Designing a minibinder against the pyocin activator PrtN

The target was the pyocin activator protein PrtN from Alteromonadales, possibly a single domain of it. Its binding site was mostly helical, with a leucine-rich patch bordered by lysine, arginine and a short loop.

Target sequence: MITETTLPNVVQLAEKLEASLMVQYGPVIGGSNLHKALGYVSSGAFRQAVYKKTLPIAVFSIENRRGKFALTKDVALWLATQRMQLQVG

Starting minibinder, 88 residues: MSEKKEIFKEAMEILKKLEKALKKGDKKKSKKFFRQIIILMMIIVLLGYEEGDDEAARQILAKMYSAIENKKAMKKAVKEFRKFIESQ

In silico complex, binder last:
Amino acid sequence: MITETTLPNVVQLAEKLEASLMVQYGPVIGGSNLHKALGYVSSGAFRQAVYKKTLPIAVFSIENRRGKFALTKDVALWLATQRMQLQVG
Amino acid sequence: MSEKKEIFKEAMEILKKLEKALKKGDKKKSKKFFRQIIILMMIIVLLGYEEGDDEAARQILAKMYSAIENKKAMKKAVKEFRKFIESQ
């Protein structure tokens, strides 16, 4: 159930993680910071995930900037969701 | 602070599962648990960013990232992680 992946605890953690990421990177994250925040070991692994369409969040291009970017909000929510999924057990 | 301590406790439980999987030679479970620890450590580092006191956590996370591609390095990183988390 999609509502089960967006619990109040997840939202609260996501807000804390977003605040930290926002200070460090602003409203979008790209490059090595993005693939590390998503748990990819290298830019190559990240690019392979882009090609295979296995990324856990939406990524996009920005005019006149190289590489892929993601919303800091989306990265934060994804990390919080992973944390909460590990608690089930 | 208690949230970080709860995450450290969960990471320790996953570490125990990872060590068991490594002893059994279960490569799939070892990679799974190792990545779960990396995600939790990423969260620890982010939660501590404003406090400015998580340099050791950042260093161990970096070592774990470099180890995920190398099976021998994974065992070494697990030993270093155990020492780190026991010091917390």

All structures, gains, losses and neutral results described here were computed rather than measured.

In the starting model, the binder's second helix laid L40, M42, I43, L46 and L47 across the patch. Its first helix faced target K16 and R83, and its third reached the loop around target V41. Each variant was made from, and compared with, the working design, meaning the best one so far.

The first variant combined E3R, E6Q and L46V and was predicted to destabilize the complex. Binder E3 had formed a salt bridge with target K16, whereas arginine put a like charge beside it. Binder V46 kept a backbone hydrogen bond to target S20 but no longer packed against it, and Q6 lost a faint contact with target R83. Repulsion and thinner packing may both have contributed, and the swaps were dropped.

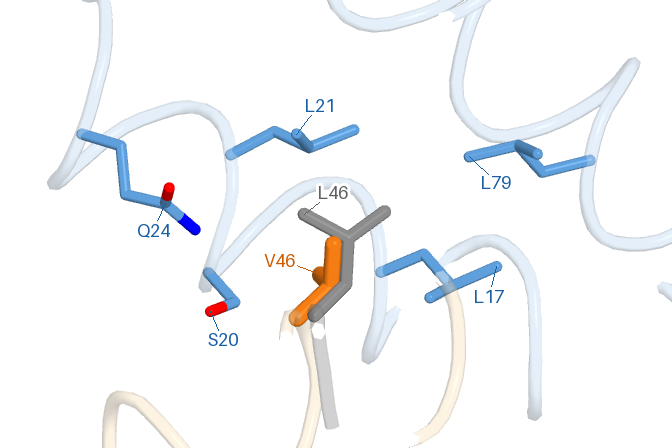
L46V beside target L17, S20 and L21, with the old side chain gray, the new one orange and target residues blue. Dashes in these pictures mark polar contacts in a single prediction; the description keeps to bonds found in a majority of the models.

E10A with R35S left predicted binding about the same. Binder E10 gave up a salt bridge to target R83 and packing against Q87, while binder R35 had only grazed target G39. Neither side chain seemed essential, and the starting design stayed in place.

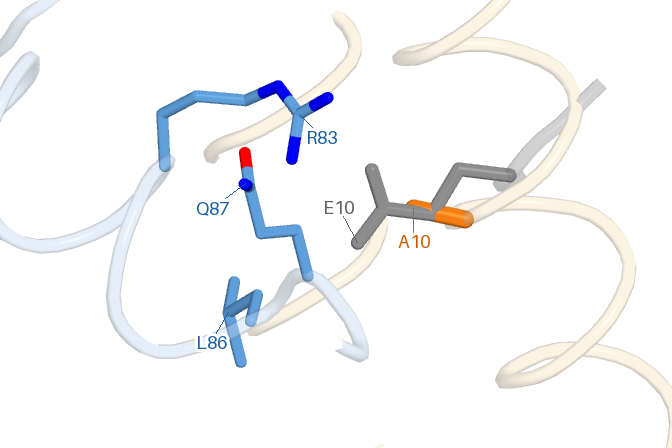
E10A near target R83, L86 and Q87.

Pairing L40F with L47G produced a large predicted loss. Binder L47 had nestled among target L13, K16 and L17, but glycine offered only a backbone hydrogen bond to K16. Binder F40 lay against target R83 and L86. The emptied hydrophobic space was the likelier cause, perhaps along with glycine's poor helix propensity, though the swaps were not separated. Both were discarded.

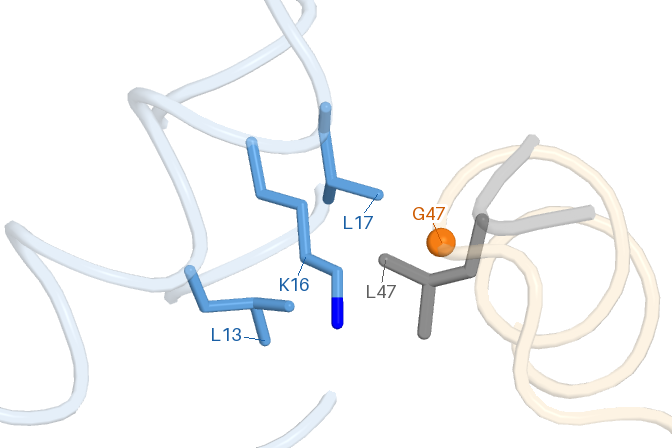
L47G facing target L13, K16 and L17.

E3M alone was predicted to stabilize the complex. This first-helix position traded its salt bridge with target K16 for packing on target L13. Binder E6 also formed a salt bridge with target R83, and binder L40 and I43 gained contact with target R83 and L13, respectively. Extending the nonpolar surface was apparently worth more than the original charge pair. This became the working design.

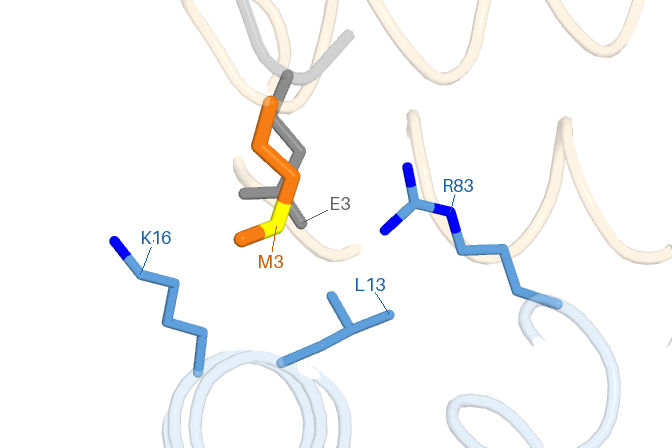
E3M with target L13, K16 and R83.

With I7T, predicted binding was weaker. Threonine still packed on target R83, as isoleucine had, and added a hydrogen bond to it, but binder I43 lost contact with target L13. The new bond probably could not repay the loss of nonpolar character, so isoleucine stayed.

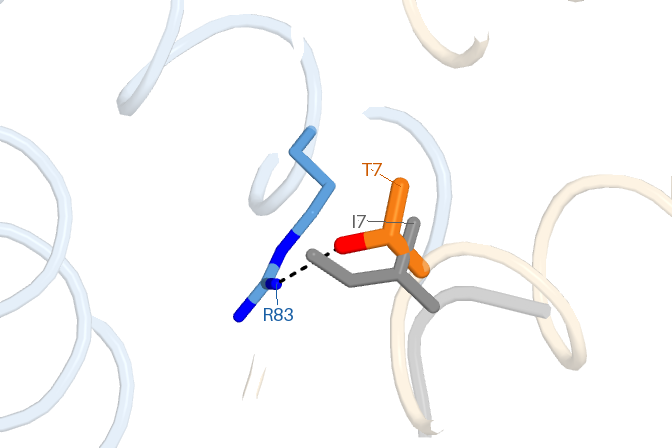
I7T next to target R83.

The variant carrying L40S and L47A was expected to be a much weaker binder. Binder L40 had covered target R83 and L86, and binder L47 had covered target L13, K16 and L17. The variant could not be placed reliably on the target, so its contacts were unknown. Shrinking both leucines plausibly removed too much hydrophobic surface, and neither swap was kept.

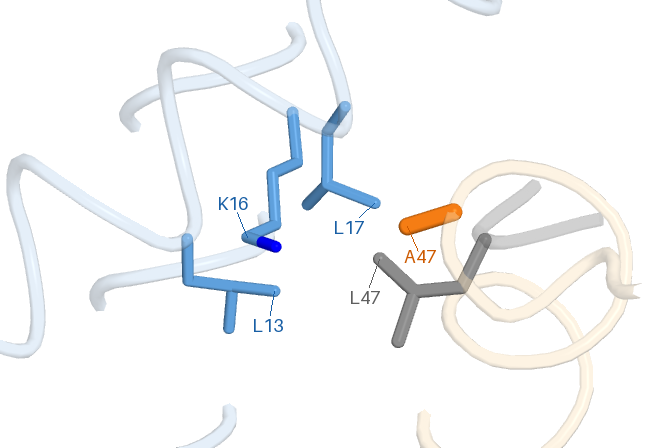
L47A near target L13, K16 and L17, with the variant laid onto the earlier design's pose.

Together, I7V, E10D and Y65F made no appreciable difference to predicted binding. Binder V7 only brushed target R83, while D10 preserved the salt bridge to it. Binder F65 lost the hydrogen bond to the backbone of target K36 and contact with V41, but still rested on K36 and G39. New packing of binder M3 on target Q12 and K16 may have compensated. The working design was unchanged.

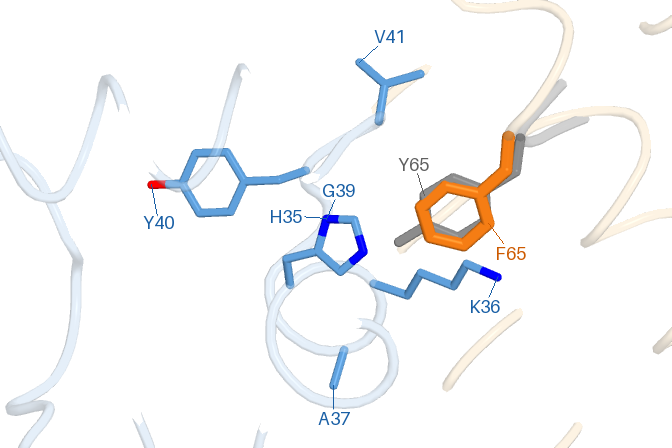
Y65F beside target K36, G39 and V41.

L47F by itself was predicted to destabilize the complex severely and was set aside. Leucine had fitted against target L13, K16 and L17, whereas no trustworthy binding arrangement emerged with phenylalanine. Since both residues are hydrophobic, the result suggested that shape mattered here and that a rigid ring did not fit.

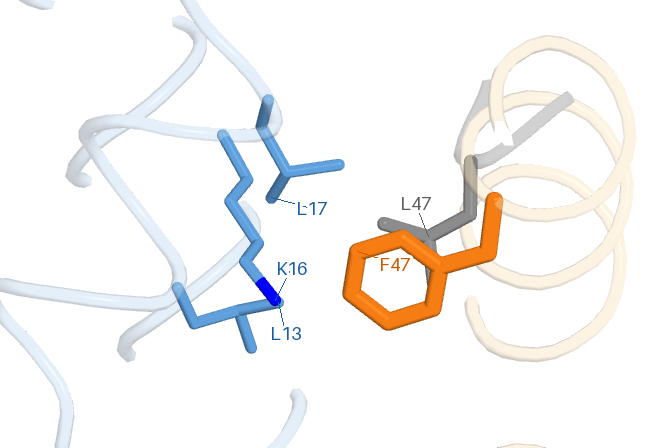
L47F with target L13, K16 and L17.

The combination of E50Q, A57P and I68Y gave a predicted gain. Binder Q50 came lightly against target A19, S20 and V23, where glutamate had made no lasting contact. In the third helix, Y68 packed on target V41 as isoleucine had, and position 57 stayed off the interface. Elsewhere, binder R35 gained a hydrogen bond to the backbone of target L38 and packing on G39, and binder E10 packed on target Q87. No single swap could be credited, and all three entered the working design.

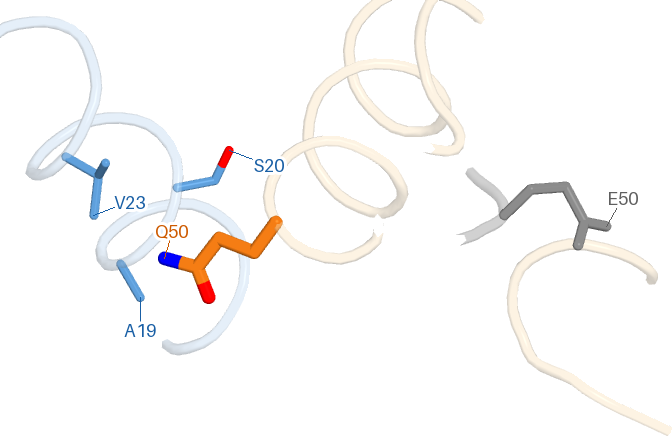
E50Q near target A19, S20 and V23, with the old binder laid onto the new pose.

E69H, in a binder loop, was predicted to be neutral. Glutamate had just skimmed target S42, and histidine packed on target V41 instead. This peripheral contact seemed to add little, and the swap was not adopted.

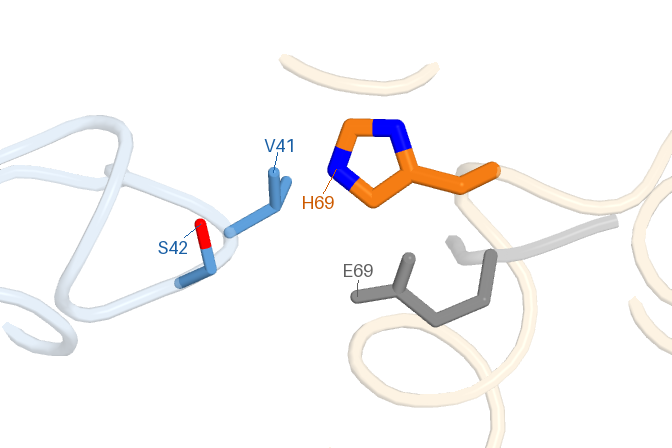
E69H beside target V41 and S42.

After L40K and I43T, predicted binding was far weaker. Binder I43 had spanned target L13, L17, L79 and R83, but threonine reached only the first two. Binder K40 kept contact with target L86 and lost R83, whose positive charge it shared. Polar groups probably suited this hydrophobic center poorly, although the share of each swap was unknown. Both were rejected.

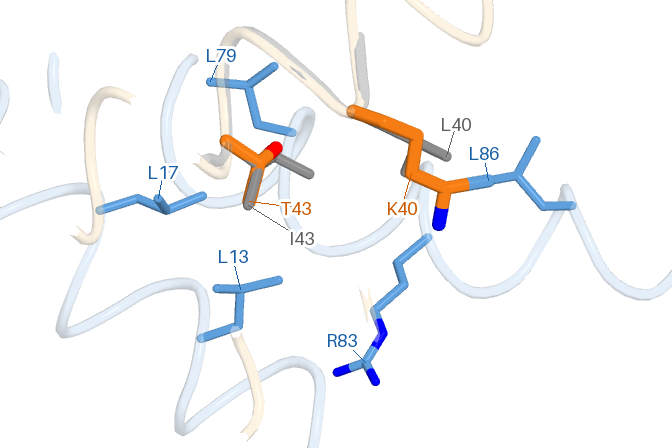
I43T and L40K among target L13, L17, L79, R83 and L86.

The loop swap N70S brought neither a predicted gain nor a loss. Neither side chain made a persistent contact with the target, and the working design kept asparagine.

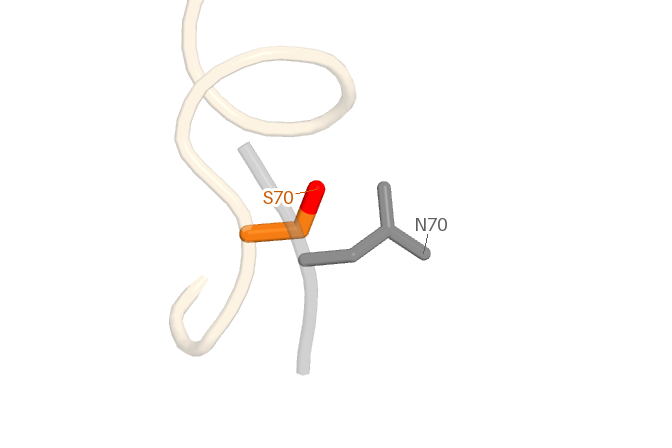
N70S, with no target residue close enough to be drawn.

E10Y plus L46A was expected to make a much weaker binder. Binder A46 retained contact with target L21 and the backbone hydrogen bond to S20, but lost packing on L17 and S20. Binder Y10 touched target Q87 without glutamate's hydrogen bond to it or salt bridge to R83. Because removing E10 had been tolerated earlier, the shortened side chain at 46 was the likelier cause, though tyrosine could also have interfered. Neither was carried forward.

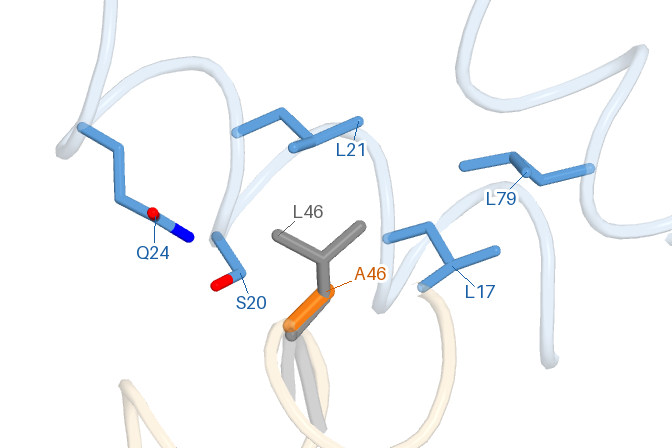
L46A facing target L17, S20 and L21.

K24A with M42I was predicted to stabilize the complex. Binder M42 had leaned on target K36 and A37, whereas isoleucine packed on target L79 in the hydrophobic patch. Binder Y65 gained contact with target G39 as binder R35 lost its packing there. Position 24 stayed clear of the target, making I42 the more direct explanation, but an effect of alanine on the binder's helix could not be excluded. Both joined the working design.

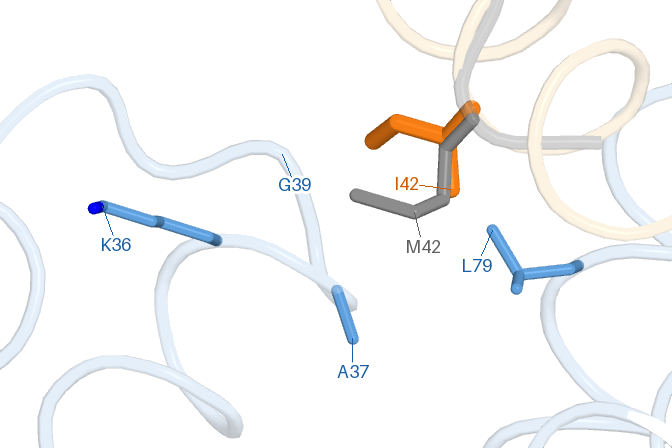
M42I with target K36, A37, G39 and L79.

L40H led to a predicted loss. Histidine kept leucine's contact with target R83 but not with L86, and binder Y65 slipped off target G39. A polar ring was presumably a poorer partner for the target's leucine, so binder L40 was retained.

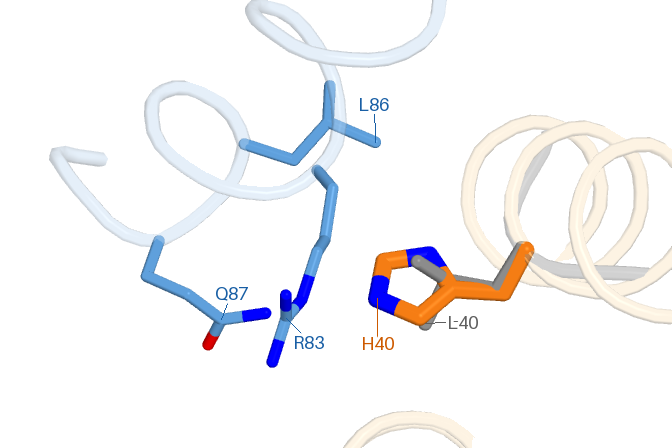
L40H near target R83, L86 and Q87.

Combining I7T with M64Q weakened predicted binding. Binder T7 again added a hydrogen bond to target R83 while binder I43 lost target L13, and binder Y65 also lost target G39. Position 64 made no regular target contact in either form. The resemblance to I7T alone pointed to threonine, and neither swap was kept.

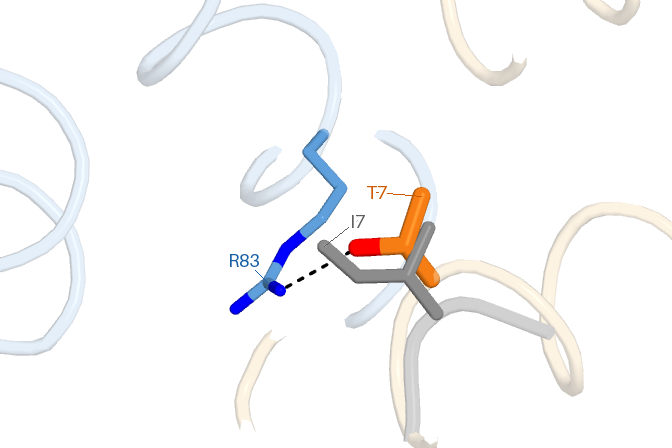
I7T beside target R83.

The best design overall carried E3M, K24A, M42I, E50Q, A57P and I68Y. It was expected to be a much stronger binder than the start, and its interface was modelled with confidence.

Final sequence: MSMKKEIFKEAMEILKKLEKALKAGDKKKSKKFFRQIIILMIIIVLLGYQEGDDEAPRQILAKMYSAYENKKAMKKAVKEFRKFIESQ

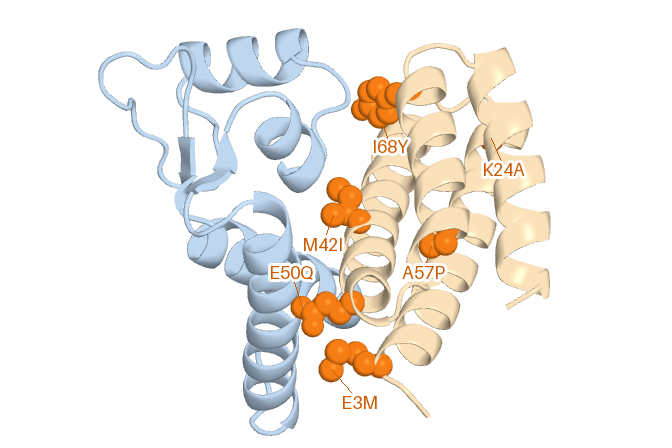
The final complex, with the target pale blue, the binder pale orange and side chains that differ from the start as orange spheres.

Overall, the predictions favored an aliphatic face on the binder's second helix: L40 against target R83 and L86, I43 bridging target L13, L17 and L79, L46 against target L17, S20 and L21, and L47 against target L13, K16 and L17. Methionine at binder position 3 extended that face, and isoleucine at 42 probably did too. Around it, the best model placed a nonpolar residue at 7 and glutamates at 6 and 10 beside target R83, with tyrosines at 65 and 68 on the target's loop. The charge at 10, the hydroxyl at 65 and the side chains at 69 and 70 appeared replaceable. The predictions argued against smaller or polar residues in the central face, phenylalanine at 47, threonine at 7 and, less certainly, a positive charge next to target K16.